The target is an antibiotic biosynthesis monooxygenase from Alphaproteobacteria.

Target sequence: MPILIAGTIDFDPTRAEAAIRDGEPYIEASRREKGCIAYNWALDPLVPGRVHVYEEWEDEPALAGHFRDQSYVSMRDHLGQYGLIKSSVRKYRCDAVASVYDSKGVPRPDFQAEGE

Starting nanobody (VHH) sequence: QVQLQESGGGLVQAGGSLRLSCTTSGFPADLLALSWFRQAPGEEREFVGAINLFLLTTDYADSVKGRFTISRDNAKNTFYLQMNSLKTEDTAVYYCAAGEGWIEDLRDESKYVYWGQGTQVTVSS

In silico complex, binder last:
Amino acid sequence: MPILIAGTIDFDPTRAEAAIRDGEPYIEASRREKGCIAYNWALDPLVPGRVHVYEEWEDEPALAGHFRDQSYVSMRDHLGQYGLIKSSVRKYRCDAVASVYDSKGVPRPDFQAEGE
Amino acid sequence: QVQLQESGGGLVQAGGSLRLSCTTSGFPADLLALSWFRQAPGEEREFVGAINLFLLTTDYADSVKGRFTISRDNAKNTFYLQMNSLKTEDTAVYYCAAGEGWIEDLRDESKYVYWGQGTQVTVSS
């Protein structure tokens, strides 16, 4: 089952964009790692200095490989130089995955199969 | 609600070892710095050591460097202060402390907002 990593990191508002842009090599390296499904960092358009983190990994072994990768270590050291203020990032182990919309386009909050 | 709770204090002979624990919970954001301070009777509270949890770097007071080590458990909610080669001068109440975010000077007591109740360490000669 996939592992999601999601949350925010707040930087000095004048340096947040540079933190992401100058971190491009590490982001690209992470995207190429075995078992990486998604790896994104994006500025919050409404909260100055806030960066949203979203990652998706196939399983725990894939995530463990990422934490041992030099690109992860280098990115962490990199981010520490850009006026880091706060971090609130969590991991989630998925036990179910479903589309938000059913076959009729109706949004559903449950994970039940259609016709139940 | 943020809570810090120390444990593991006690009486130990000089030259001995002791491991203190600090259990953390209720932080609204990632914990980025944790420190240990101590206070002997009649003395000012003094810095012992700290860890920057984002960079994983440590800083220790000269008086404990090489003898004390800060570490964290695998669940990341408990921090340890391993105290080796204890001296009578190490007798104090030991506190763990945390800030609300990034702390530039880990030794700066005024940057730590959350404090435990303290645990007594007594080193006998």

All structures and binding outcomes described here are computed predictions, and none has been measured.

## Mutant 1: L55T, W102F

The nanobody's L55, in CDR2, grazes target R76, D77 and G80. Its W102, in CDR3, rests against target L84 and I85 and forms a backbone-to-backbone hydrogen bond with I85. With L55T and W102F, the mutant is predicted to bind worse, and the starting design remains the running best. No reliable pose emerges, and the effects of the two replacements cannot be separated.

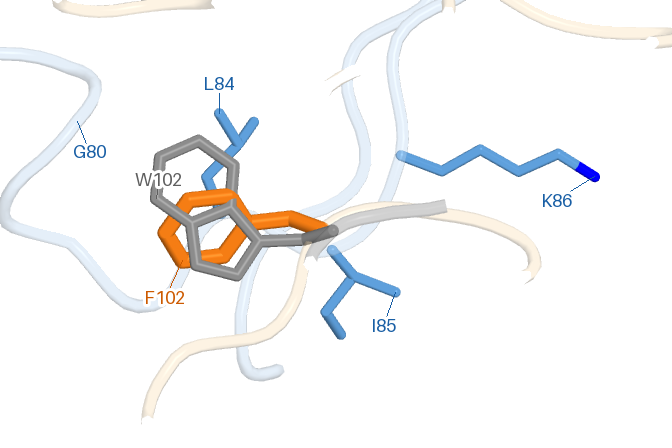
W102F is shown with target G80, L84, I85 and K86, the old side chain in gray, the new in orange and the target residues in blue. Each close-up shows one of several predicted models, with close polar atoms joined by dashes; the text follows the consensus of the predictions, so the two can differ.

## Mutant 2: G101Y

G101Y places a tyrosine in CDR3, where glycine only brushes target I85. Predicted affinity is much lower. The mutant cannot be placed confidently on the target; in this sequence context, the loop may depend on the flexibility or small size of glycine.

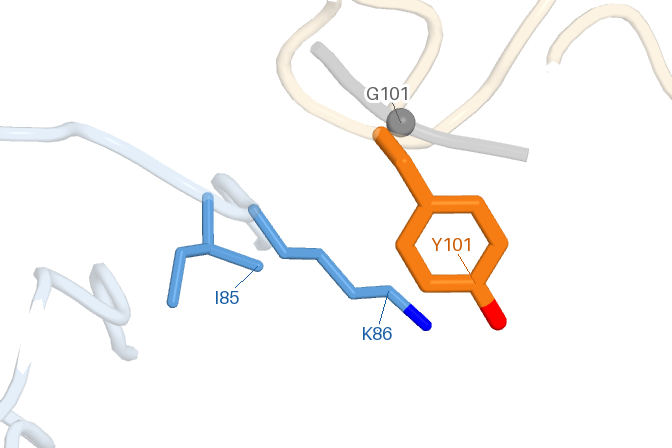
G101Y is shown beside target I85 and K86.

## Mutant 3: A29S, L56G

A29S adds a hydroxyl to a CDR1 residue in faint contact with target K86, S87, S88 and R90, while L56G removes a CDR2 side chain that lies against target R76. The pair is predicted to be beneficial, and this mutant becomes the running best. S29 lightly touches target K86, S87 and S88, and G56 has no persistent contact. These contacts do not explain the gain, which cannot be assigned to either replacement alone.

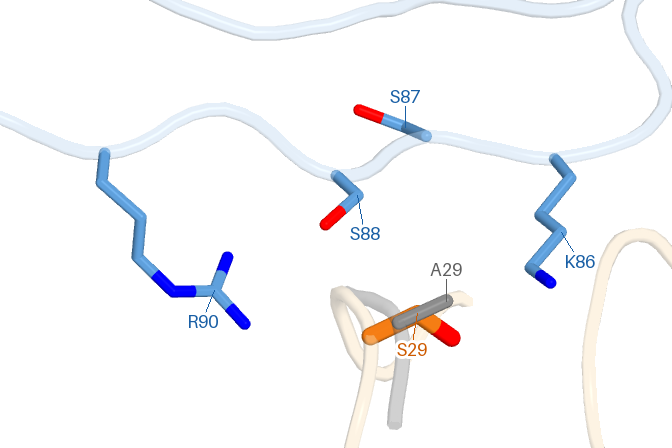
A29S is shown with target K86, S87, S88 and R90.

## Mutant 4: G101Y

G101Y is now made in the nanobody carrying S29 and G56, where G101 still only grazes target I85. The result is a far poorer predicted binder than the running best. No dependable pose is found, suggesting that the changes in CDR1 and CDR2 are not enough to accommodate the tyrosine.

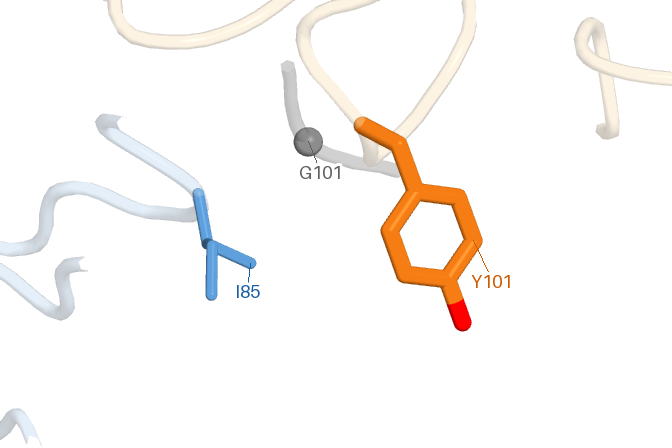
G101Y is overlaid on the earlier design's pose, beside target I85.

## Mutant 5: W102L

W102L substitutes a branched aliphatic side chain for the indole that sits against target L84 and I85. It is predicted to be strongly deleterious. The binding geometry is uncertain, but since leucine is also nonpolar, hydrophobicity alone seems insufficient here. The breadth of the flat ring system may matter.

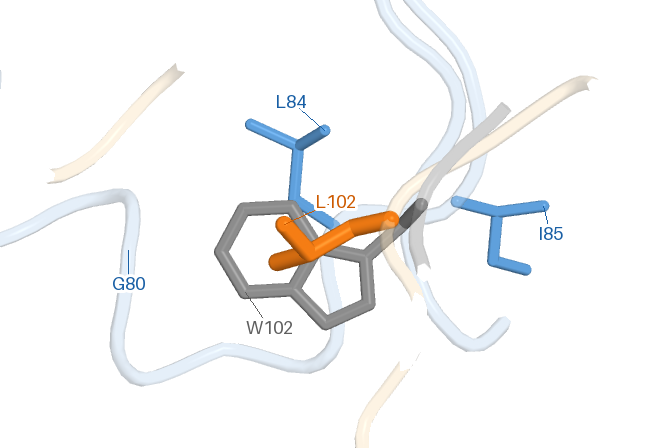
W102L is shown with target G80, L84 and I85.

## Mutant 6: L32Q, W102F

L32Q puts a polar amide where a CDR1 leucine leans on target K86, and W102F shrinks the ring next to target L84 and I85. This mutant is far inferior by the score and has no trustworthy pose. Glutamine may suit the hydrocarbon stem of the target lysine less well than leucine does, although this mutant alone cannot apportion the loss.

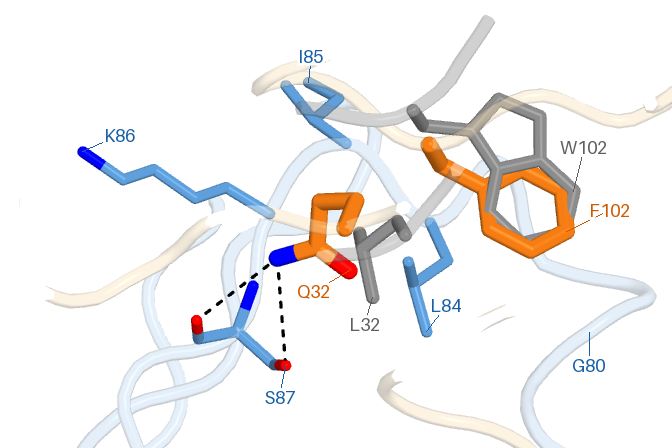
W102F and L32Q are shown with target G80, L84, I85, K86 and S87.

## Mutant 7: S29T, L32F, L55I

S29T adds a methyl group near target K86, S87 and S88, and L32F enlarges the residue resting on target K86. L55I moves the branch point of a side chain that skims target R76, D77 and G80. Together they give a much lower predicted affinity. Crowding of CDR1 against the target strand is plausible, but there is no reliable pose in which to check it.

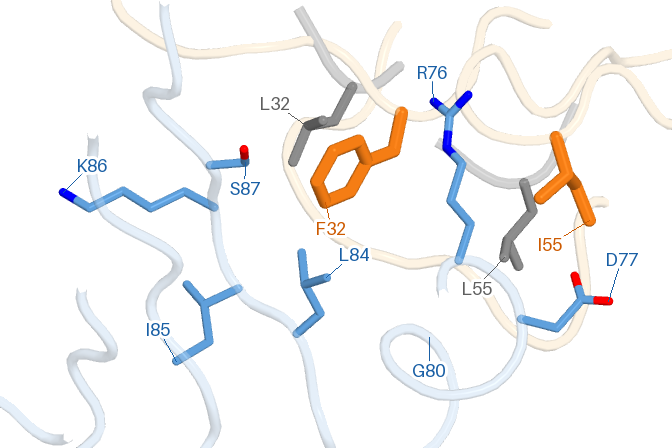
L32F and L55I are shown with target residues including R76, D77, G80 and K86.

## Mutant 8: P28A

The nanobody's P28, in CDR1, makes only marginal contact with target S88 and R90. With P28A alone, the mutant is predicted to bind far worse, and its placement is uncertain. Because proline restricts the backbone, its contribution may lie in shaping the loop that presents the nanobody's D30, which hydrogen-bonds to target S87.

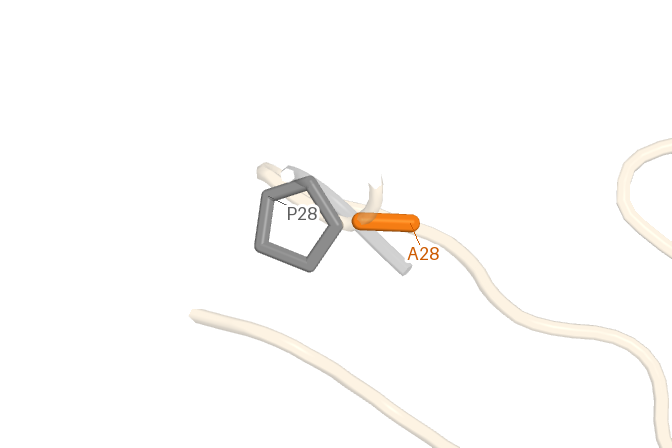
P28A is shown with no target residue near enough to be drawn.

## Mutant 9: W102F

W102F is made by itself, at the residue that contacts target L84 and I85 and pairs with the I85 backbone. Predicted affinity is lower. F102 preserves these interactions, and the nanobody's D30 gains a hydrogen bond to the backbone of target S88, so the loss probably reflects the smaller surface that phenylalanine buries. The penalty is milder than that of W102L, consistent with a preference for an aromatic ring. It is also milder than in mutant 6, which differs only by L32Q, indicating that glutamine carries its own cost there.

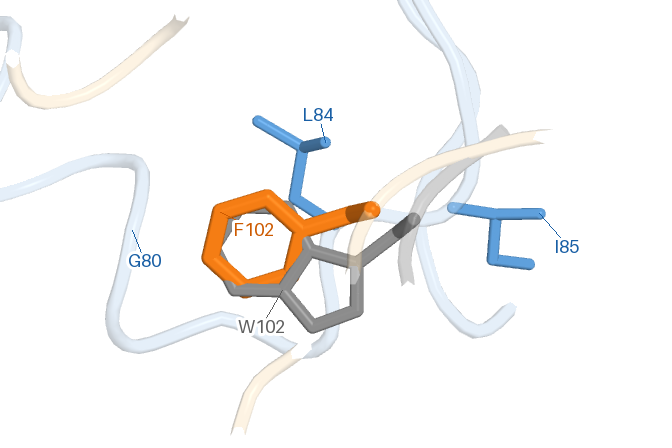
W102F is shown beside target G80, L84 and I85.

## Mutant 10: F54W

F54W enlarges a CDR2 aromatic that lies against R76 and L79 of a target helix and L84 of the following loop. The mutant is a better predicted binder and becomes the running best, carrying S29, W54 and G56. W54 keeps the earlier contacts, reaches I9 on a target strand and adds hydrogen bonding with target R76, including to its backbone. The indole probably fills this largely nonpolar site more completely, and it offers an NH donor that phenylalanine lacks.

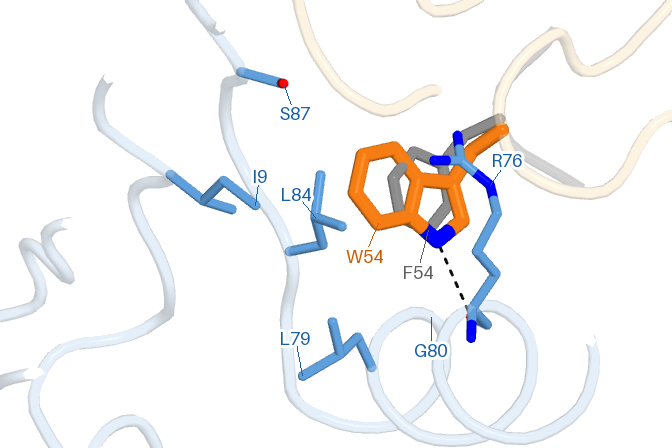
F54W is shown with target I9, R76, L79, G80, L84 and S87.

## Mutant 11: P28D, S29Y, W54H

In the running best, the P28 backbone hydrogen-bonds to target R90, S29 sits against target K86 and S88, and W54 contacts target I9, R76, L79 and L84. The combination of P28D, S29Y and W54H is predicted to be highly deleterious. It yields no credible pose. A looser CDR1, excess bulk at position 29 and a smaller, more polar ring at position 54 could each contribute.

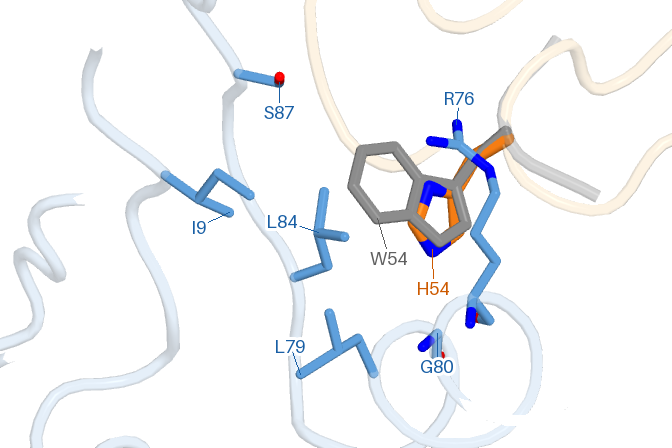
W54H is overlaid on the earlier design's pose, among target residues including I9, R76, L79 and L84.

## Mutant 12: S29F, W54F

S29F introduces a ring where serine meets target K86 and S88, and W54F restores phenylalanine at the site formed by target I9, R76, L79 and L84. The mutant is predicted to bind much worse, and its contacts cannot be assigned with confidence. Reverting position 54 presumably forfeits the earlier gain. However, mutant 3 has a defined pose and differs only at position 29, which suggests that a bulky residue fits poorly there.

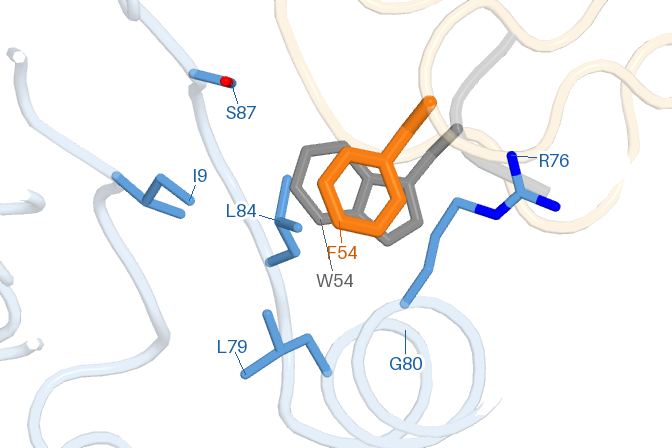
W54F is shown with target residues including I9, R76, L79 and L84.

## Mutant 13: G101Y

G101Y is made here in the presence of W54, with the glycine again in glancing contact with target I85. By the score, the mutant is far inferior to the running best. No convincing pose results, so the improved CDR2 contact apparently does not offset the cost of tyrosine in this version of CDR3.

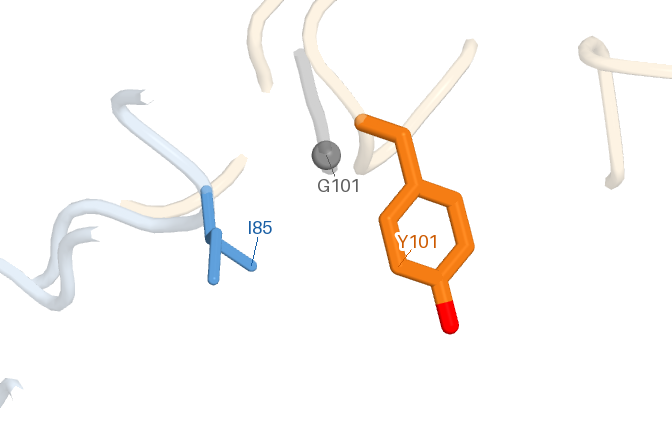
G101Y is superimposed on the earlier design's pose, next to target I85.

## Mutant 14: W54N, G101I

W54N substitutes a small amide for the indole lodged against target I9, R76, L79 and L84, while G101I replaces the glycine near target I85 with a β-branched residue. Predicted affinity is far lower, and the binding mode is unresolved. Lost nonpolar contact in CDR2 and a more restricted CDR3 backbone are both possible causes.

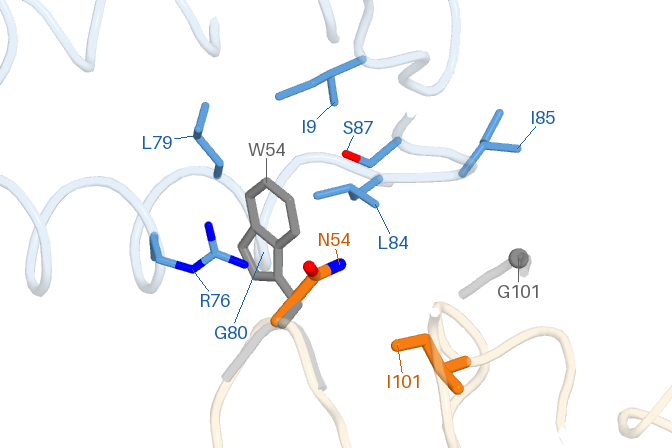
W54N and G101I are overlaid on the earlier design's pose, with target residues including I9, R76, L79, L84 and I85.

## Mutant 15: W102I

W102I removes a tryptophan that now covers target G80, L84 and I85 and shares a backbone hydrogen bond with I85. The mutant is a much poorer predicted binder. I102 still contacts target G80 and L84 but loses I85, and its backbone hydrogen bond moves to L84. This shift suggests that an aromatic side chain helps align CDR3 with the target strand, since phenylalanine preserves the original pairing.

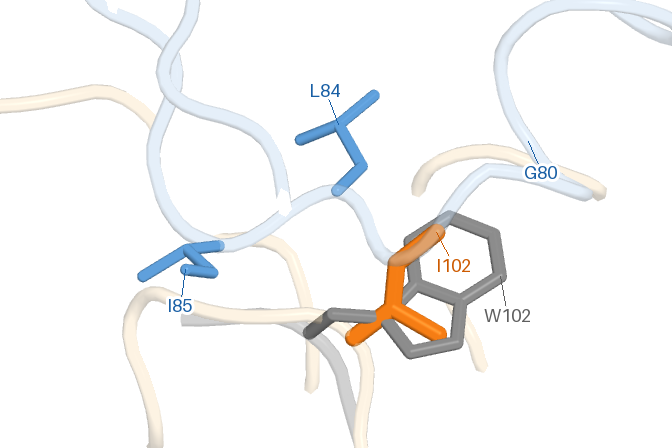
W102I is shown with target G80, L84 and I85.

## Mutant 16: L53W, L55I, W102P

L53W and L55I alter CDR2 residues on the fringe of the interface, the first brushing target R76 and the second R76 and D77. W102P replaces the indole lying over target G80, L84 and I85. The set is predicted to be severely deleterious, and no pose is well supported. Proline lacks both an aromatic surface and a backbone NH, making W102P a likely contributor, though its effect is not isolated.

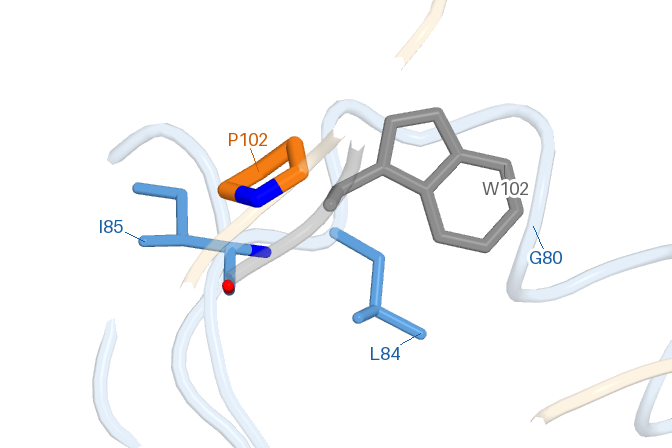
W102P is overlaid on the earlier design's pose, with target G80, L84 and I85.

## Mutant 17: S29Q, D30Y, L55W

S29Q lengthens the residue against target K86 and S88, and L55W adds bulk near target R76 and D77. D30Y replaces an aspartate that rests on target S87 and hydrogen-bonds both to it and to the backbone of target V89. The mutant is predicted to bind far worse. Without a reliable pose the cause remains open, but tyrosine is unlikely to reproduce the polar contacts of a short carboxylate.

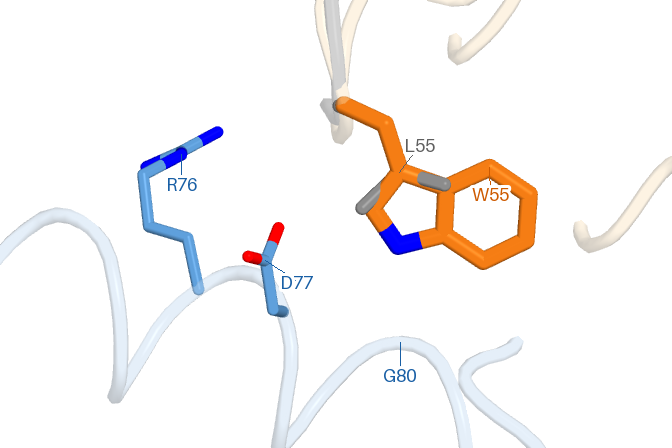
L55W is superimposed on the earlier design's pose, beside target R76, D77 and G80.

## Mutant 18: G56L, G99S, G101Y

G56L in CDR2 and G99S in CDR3 replace glycines with no lasting target contact, and G101Y replaces the glycine that grazes target I85. This mutant is superior by the score and becomes the running best. Y101 lies against target I85 and K86, where its ring can cover nonpolar side-chain surface, while L56 and S99 make no stable contact with the target.

G101Y alone is strongly deleterious in the predictions for three backgrounds, one of which already contains L56. A reasonable inference is that S99 favors a CDR3 conformation that accommodates the tyrosine, although no mutant tests G99S separately.

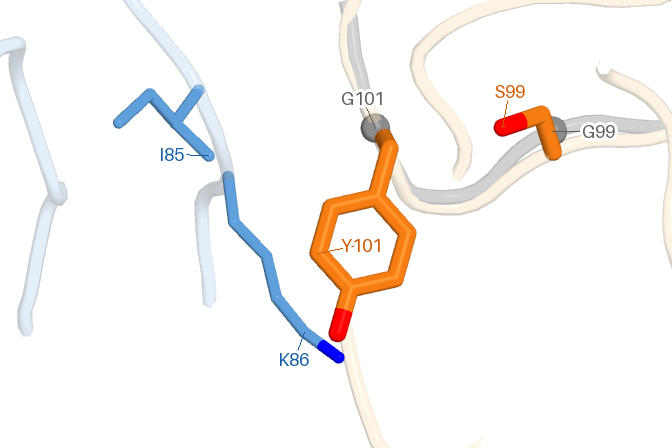
G101Y and G99S are shown with target I85 and K86.

## The overall best design and the target's preferences

Mutant 18 is the best design overall and is predicted to bind far better than the starting nanobody. It differs from the start by A29S, F54W, G99S and G101Y, position 56 having returned to leucine, and its interface is modelled with confidence.

Final sequence: QVQLQESGGGLVQAGGSLRLSCTTSGFPSDLLALSWFRQAPGEEREFVGAINLWLLTTDYADSVKGRFTISRDNAKNTFYLQMNSLKTEDTAVYYCAASEYWIEDLRDESKYVYWGQGTQVTVSS

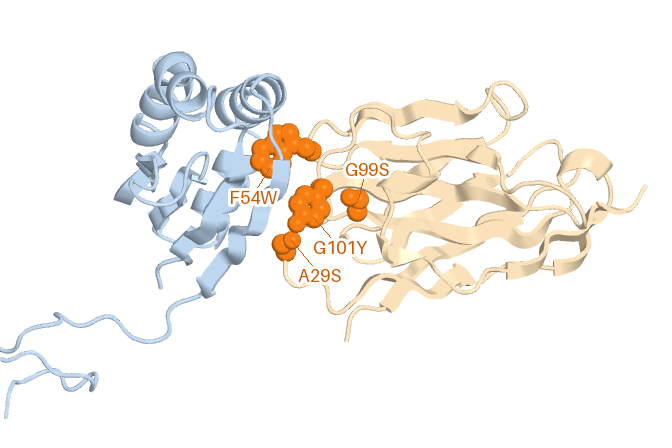
The whole final complex is shown with the target in pale blue, the nanobody in pale orange and the side chains that differ from the start as orange spheres.

Along the target strand from K86 to R90, the predictions favor a CDR1 with proline at position 28, a small residue such as serine at 29, aspartate at 30 and leucine at 32. D30 is the polar anchor, hydrogen-bonding to target S87 and the V89 backbone and forming a salt bridge with target R90. S29 and L32 flank it, against target S88 and K86 respectively.

Elsewhere, the predictions favor large aromatic side chains. Tryptophan at nanobody position 54 occupies the site formed by target I9, R76, L79 and L84, and tryptophan at 102 covers target G80, L84 and I85 while pairing with the I85 backbone. Tyrosine at 101 adds contact with target I85 and K86, but is favored only in the design that also carries S99 and L56.

The predictions argue against removing the nanobody's P28, shrinking W54 or W102, making position 102 aliphatic, or introducing Y101 by itself. Bulk at position 29 and replacements of D30 or L32 also appear unfavorable, although that evidence comes from mutants with several changes.